The target was a DUF2218 domain-containing protein from Lentzea.

Target sequence: MTEFTSVGRSATDRASRYGSQLVKHFTHKDLEGSWEDTRGFVRFSLGLAEFEASSDALVMRVVCSSEEDVARLQDVVERHLVRFGTRDELTVTWS

Starting minibinder sequence: QMSVEELARELVRVFIELMKKGNSEYEDAAIAYLGEGIEALEKGPDVEELRSAISEMKSYLNQ

In silico complex, binder last:
């Protein structure tokens, strides 16, 4: 099966807090997901979003069945992160 | 069922409650959901999105 992936990075020294906050938001919307320690995931109808927090960044990986869905899931994850991180002026760089 | 005006007032009221908590996580959530509520109002309004933003902020008050 063909998988399309993209990895995003957002520089922050509060990565675990933002990662857990993102997962909490989506699981409150009844999506499957969990956060444990420095890692988490959320399963969307579009695909899978995985999160890993380090001391200096939140890394996000999206895995979808099409390039179009990758772009859509990137947008969903990025919009929410940027909004929660408004005071830290968070941005995301995708590759 | 609340009117759009009543929902807008509630959005601001709950935002203020979260900002008073003095916890950066609650404050970040309050700012994010206030923004979502404002966007919902601008859409003409999107009442379901407005109610959702209010509910999300209230979930932090219950934790």
């Amino acid at each position: 099966m063909t998988e399309f992936t993209s990895v995003g990075r957002s520089a922050t020294d509060r990565a675990s807090r933002y990662g857990s906050q993102l997962v909490k938001h989506f699981t409150h919307k009844d999506l499957e997901g969990s956060w444990e320690d420095t890692r988490g995931f959320v399963r969307f109808s579009l695909g899978l979003a995985e999160f890993e927090a380090s001391s200096d960044a939140l890394v996000m990986r999206v895995v979808c069945s099409s390039e179009e869905d990758v772009a859509r899931l990137q947008d969903v994850v990025e919009r929410h992160l940027v909004r929660f991180g408004t005071r830290d002026e968070l941005t995301v760089t995708w590759s | 069922q609340m009117s759009v005006e009543e929902l807008a007032r509630e959005l601001v009221r709950v935002f203020i409650e979260l900002m008073k908590k003095g916890n950066s996580e609650y404050e970040d959530a309050a700012i994010a959901y206030l923004g979502e509520g404002i966007e919902a109002l601008e859409k003409g309004p999107d009442v379901e999105e407005l109610r959702s933003a209010i509910s999300e902020m209230k979930s932090y008050l219950n934790q």

All structures and changes in binding were computed, not measured.

## A29Q

Replacing A29 in the binder's second helix with glutamine lowered predicted affinity. The alanine had only grazed target Q21 and F84, and the mutant could not be placed reliably on the target. There may have been too little room for a longer, polar side chain.

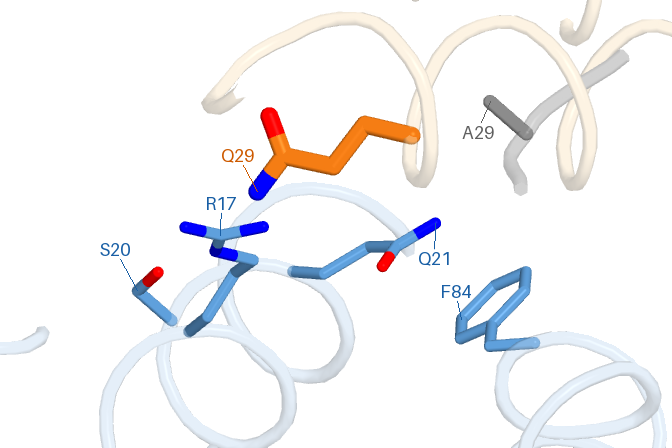
A29Q, with the old side chain in gray, the new one in orange, and target R17, S20, Q21 and F84 in blue. These views use one predicted model apiece and draw its polar contacts as dashes; only those that persist from model to model count as bonds in the text.

## Y33S

With Y33S, also in helix 2, the modelled interaction became much weaker. The tyrosine had hydrogen-bonded to target H25 and rested against both H25 and F84. The mutant had no dependable binding geometry, probably because serine kept a hydroxyl but lacked the ring that supplied reach and packing surface.

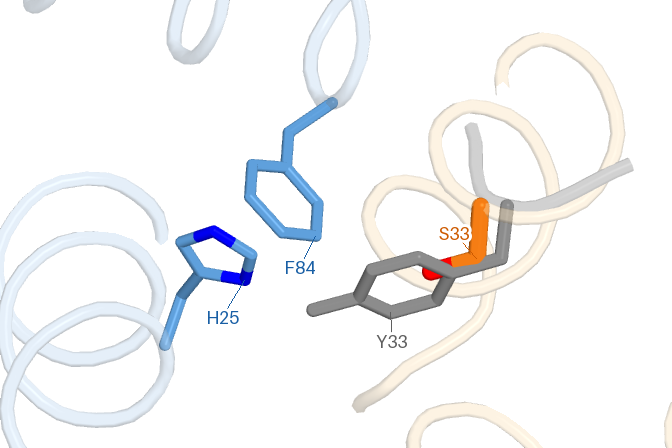
Y33S laid onto the earlier design's pose, with target H25 and F84.

## E27Y

The helix 2 replacement E27Y was expected to reduce affinity. The glutamate had lain against target R87 and formed a salt bridge with it, a pairing unavailable to neutral tyrosine. The mutant's placement was uncertain, and the starting design remained the template.

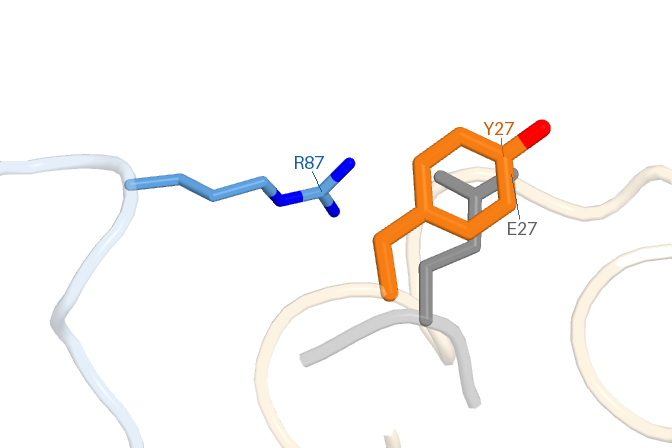
E27Y beside target R87.

## E36M

Predicted affinity rose with E36M. Glutamate at this helix 2 position had made only marginal contact with target R83, whereas methionine packed against both R83 and H25. Its flexible, nonpolar side chain plausibly suited the histidine ring and the hydrocarbon stem of the arginine. This mutant became the template.

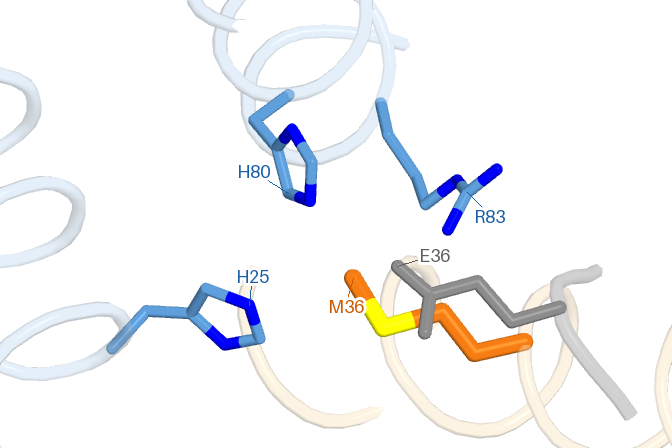
E36M with target H25, H80 and R83.

## E56M

In helix 3, E56M left predicted affinity about the same and was not kept. Methionine gave up the glutamate's hydrogen bond to target H28 but extended its packing from H28 to K24 and H25. Meanwhile, binder S55 gained a hydrogen bond to target H28, and binder S52 lost one to target K29. The gains and losses apparently cancelled.

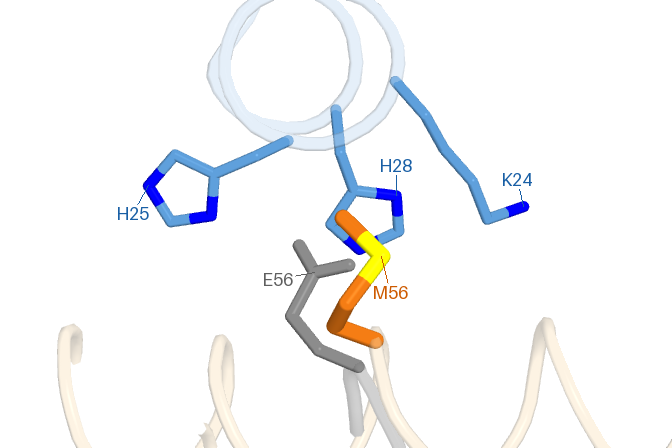
E56M with target K24, H25 and H28.

## E27W

E27W sharply weakened the modelled interaction. Like tyrosine before it, tryptophan removed the charge that had paired with target R87, and no trustworthy complex emerged. Both results suggested that an aromatic ring was a poor substitute for this salt bridge.

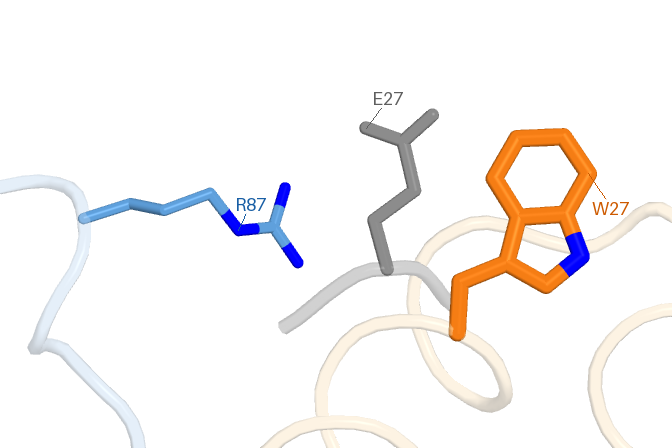
E27W beside target R87.

## G35L

G35L was expected to enhance affinity greatly, and it was carried forward. The helix 2 glycine had made no consistent target contact, and leucine only brushed target R83 and T86. Nearby, however, binder I31 gained packing against target T86, and binder E39 formed a salt bridge with target R79. Since leucine favors a helix far more than glycine does, it may have helped by steadying this segment.

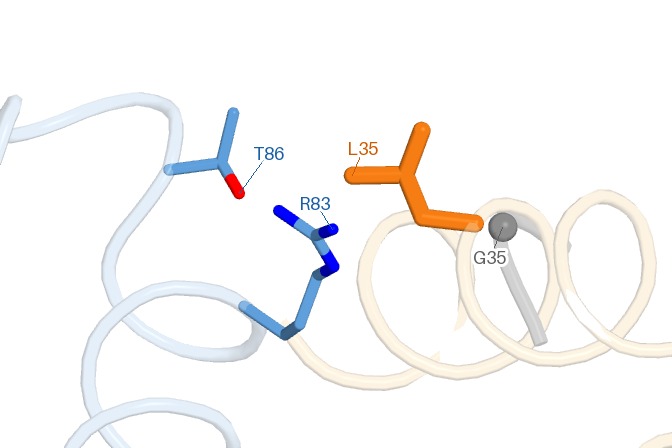
G35L with target R83 and T86.

## E25Q

Predicted affinity fell with E25Q in helix 2. The glutamate had packed against target R17 and Q21 and made a backbone hydrogen bond with Q21. Glutamine, although similar in size, retained only the R17 contact. A negative charge near that arginine may have helped hold the residue in position.

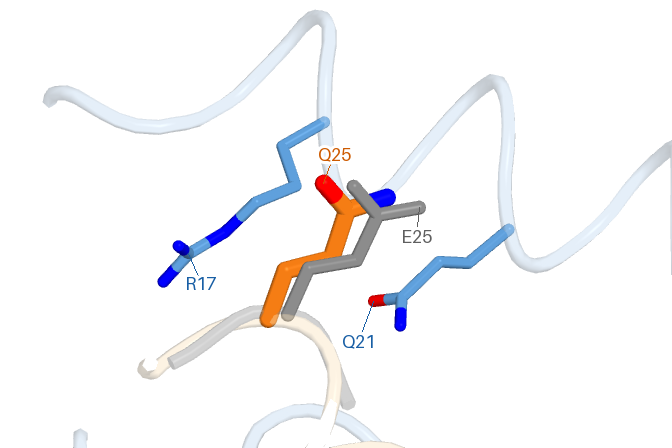
E25Q with target R17 and Q21.

## S24E/L50I

The double mutant S24E/L50I strengthened the modelled interaction and became the template. In helix 2, binder position 24 exchanged a hydrogen bond to target R17 for a salt bridge to R14, in a target loop, while keeping its backbone hydrogen bond with target R87. Position 50 in helix 3 had no lasting target contact before or after, and binder E39 lost its bridge to target R79. The new charge pair was a plausible source of the gain, but neither replacement was tested alone.

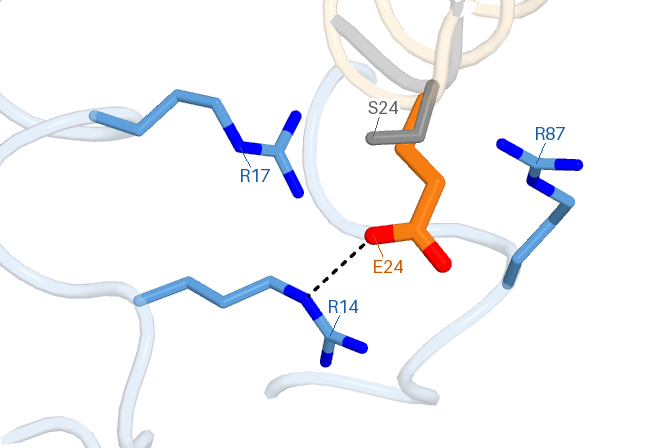
S24E with target R14, R17 and R87.

## E25S

A large fall in predicted affinity followed E25S. The mutant could not be positioned with confidence, so its contacts were unknown. Short, neutral serine was probably unable to reproduce the glutamate's packing across target R17 and Q21.

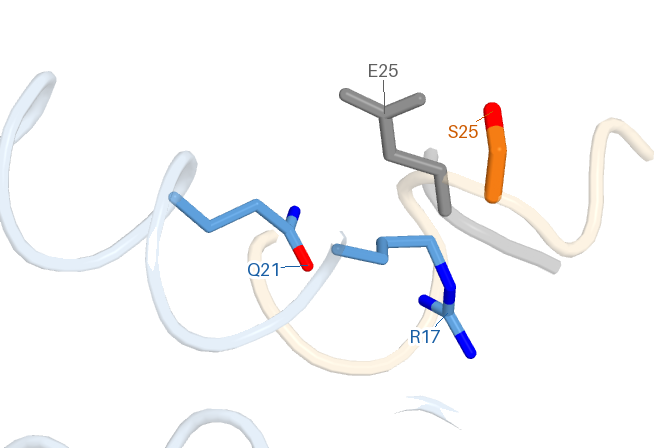
E25S laid onto the earlier design's pose, with target R17 and Q21.

## Y26K

Y26K raised predicted affinity and joined the template. Neither tyrosine nor lysine at this helix 2 position engaged the target consistently, so the contacts did not explain the gain. An effect on the binder's own conformation was one possibility.

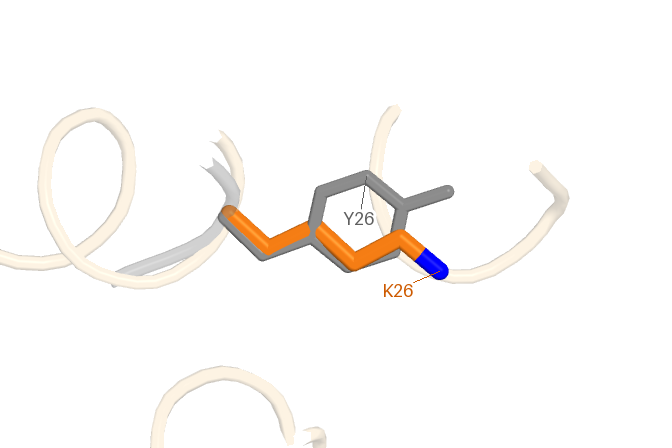
Y26K, with no target residue near enough to be drawn.

## A29Q on the later template

Made in the updated template, A29Q was expected to reduce affinity severely. Alanine had lightly touched target Q21 and F84, while glutamine grazed only Q21. Binder E25 lost its packing and backbone hydrogen bond with target Q21, and binder E27 stopped packing against target R87. New contacts from binder E24 to target R87 and from binder M36 to target F84 evidently did not compensate. The larger side chain seemed to disturb its neighbors' fit.

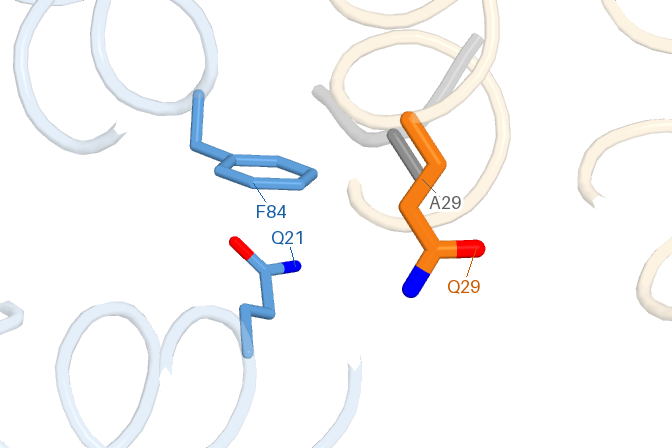
A29Q with target Q21 and F84.

## E25W

The modelled interaction was far weaker with E25W. Tryptophan preserved the contact with target R17 and the backbone hydrogen bond with Q21, but not the packing on Q21. Binder E27 also lost its packing against target R87, although binder E24 and M36 gained packing on target R87 and F84, respectively. Added bulk apparently could not replace the glutamate's charge and shape.

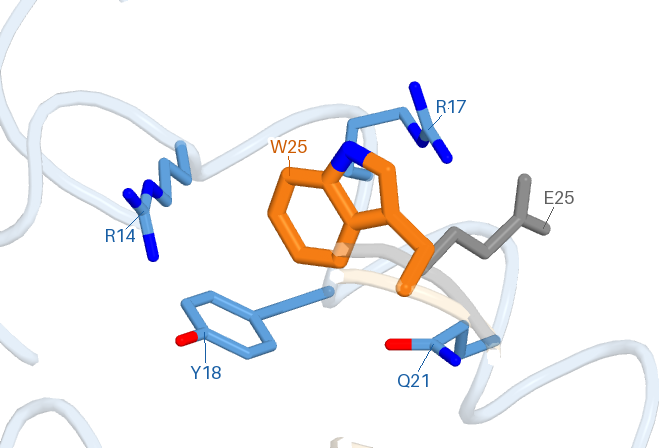
E25W with target R14, R17, Y18 and Q21.

## E25D/M36L

Predicted affinity dropped steeply with E25D/M36L. The shorter aspartate formed a salt bridge with target R17 but lost the contacts with Q21. Leucine kept methionine's packing on target R83 while trading H25 for R79 and H80. Binder E27 and I31 both ceased to pack against target R87. Charge alone may have been insufficient at binder position 25, though either replacement could have caused the decline.

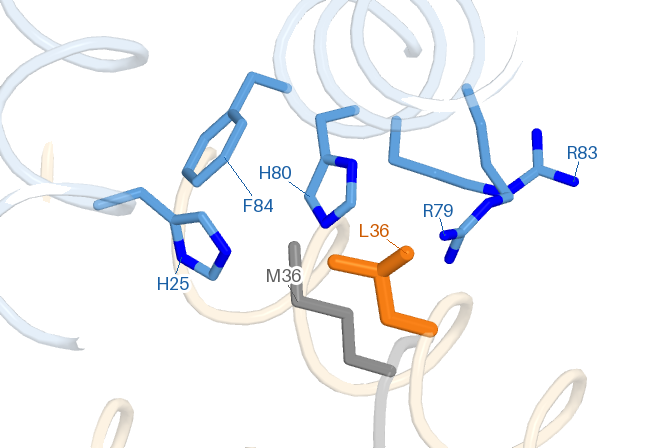
M36L with target H25, R79, H80, R83 and F84.

## D28N

D28N, in helix 2, weakened the modelled interaction. Aspartate had formed salt bridges with target R17 and R87, whereas asparagine offered just a hydrogen bond to R87. Binder M36 gained contact with target F84. Because the replacement nearly preserved side-chain shape, the lost charge between the arginines was the likely cause.

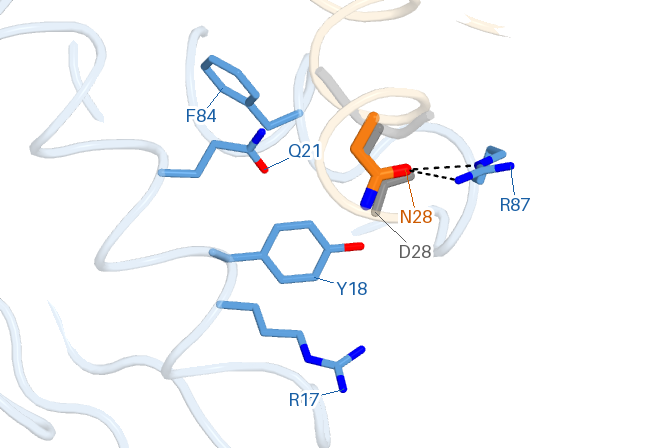
D28N with target R17, Y18, Q21, F84 and R87.

## D28Y/Y33I

Together, D28Y/Y33I were expected to reduce affinity greatly. They removed both the carboxylate that bridged target R17 and R87 and the phenol ring that met target H25 and F84. No reliable bound arrangement was found. Earlier mutants suggested that both positions mattered, but their shares of this loss could not be separated.

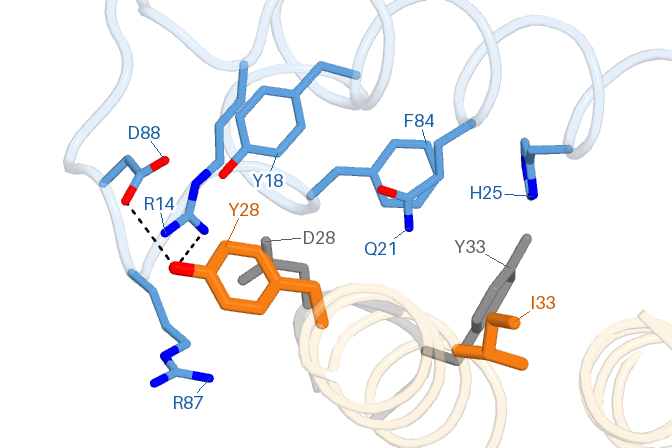
D28Y/Y33I with target residues including Q21, H25, F84 and R87.

## E17K/A32Y

With E17K/A32Y, predicted affinity fell markedly. Binder position 17, in helix 1, made no steady target contact in either form. In helix 2, tyrosine kept alanine's packing on target R83 and F84 and added packing and hydrogen bonds with H25 and H80, while binder L35 settled against target R83. However, binder Y33 lost its packing on target F84, and binder M36 parted from target H25 and R83. The new ring may have crowded out useful neighbors, although a contribution from E17K could not be excluded.

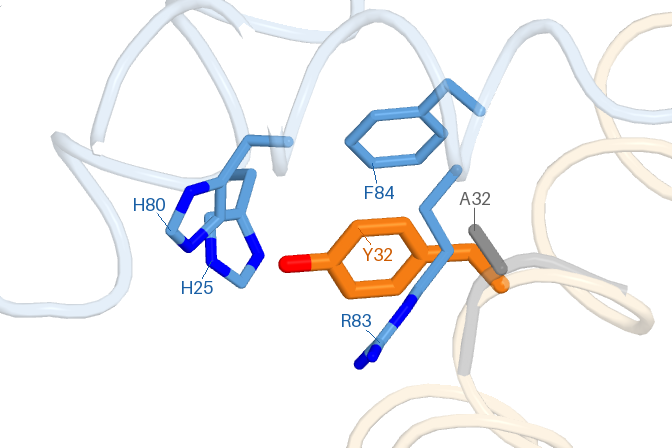
A32Y with target H25, H80, R83 and F84.

## E49Y

The modelled interaction grew weaker with E49Y in helix 3. In the template, this glutamate formed a salt bridge with target K29, while the tyrosine merely skimmed target R83. A glancing aromatic contact seemed to be a poor exchange for a charge pair.

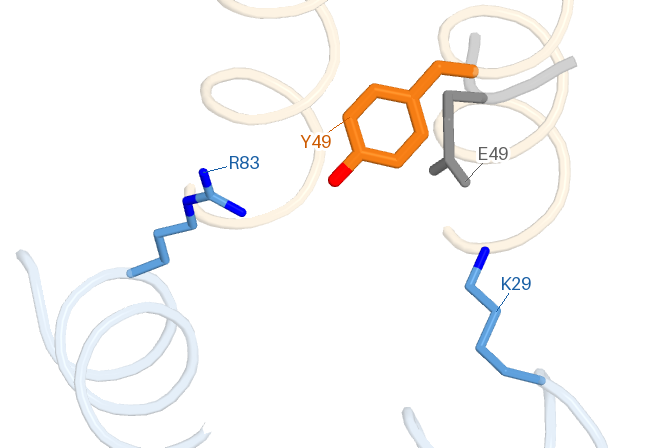
E49Y with target K29 and R83.

## A32F/S59K

A32F/S59K lowered predicted affinity. Phenylalanine extended alanine's packing on target R83 and F84 to H25 and H80, and binder L35 gained packing on R83. As with tyrosine here, binder Y33 lost target F84, and binder M36 lost target H25 and R83. In helix 3, serine had lightly touched target K24 and H28, and lysine brushed only H28. The repeated pattern pointed to crowding at binder position 32, though neither aromatic replacement was examined alone.

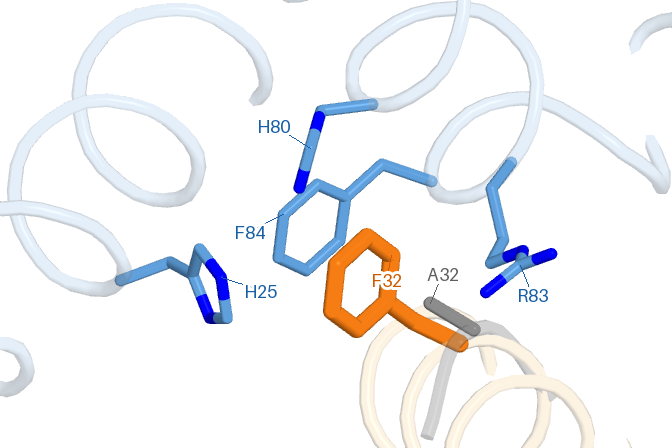
A32F with target H25, H80, R83 and F84.

## What the predictions favored

The best design carried S24E/Y26K/G35L/E36M/L50I. Its interface was modelled with confidence, and its predicted affinity was far above that of the starting design.

Final sequence: QMSVEELARELVRVFIELMKKGNEEKEDAAIAYLLMGIEALEKGPDVEEIRSAISEMKSYLNQ

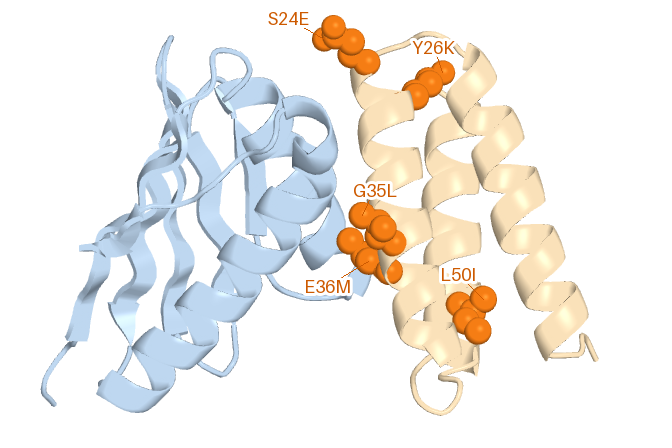
The whole final complex, with the target in pale blue, the binder in pale orange, and side chains that differ from the start as orange spheres.

The predictions favored a binder that met this target's basic residues with acidic side chains. Helix 2 carried most of the interface: E24 paired with target R14 and R17, E27 with target R87, D28 with target R17 and R87, and E39 with target R83. At binder position 25, glutamate lying across target R17 and Q21 was preferred over every alternative tried. Helix 3 added polar support, with E49 and S52 meeting target K29, E56 meeting target H28, and Y60 meeting target Q21 and K24.

Between the charge pairs, the models favored close packing: binder I31 against target T86 and R87, an aromatic Y33 against target H25 and F84, and a flexible, nonpolar M36 against target H25 and R83. Leucine at binder position 35 and lysine at 26 were also favored despite little or no direct contact. The predictions argued against neutralizing binder E25, E27, D28 or E49, removing the ring of Y33, or enlarging A29 and probably A32, where small side chains appeared to leave their neighbors room to reach the target.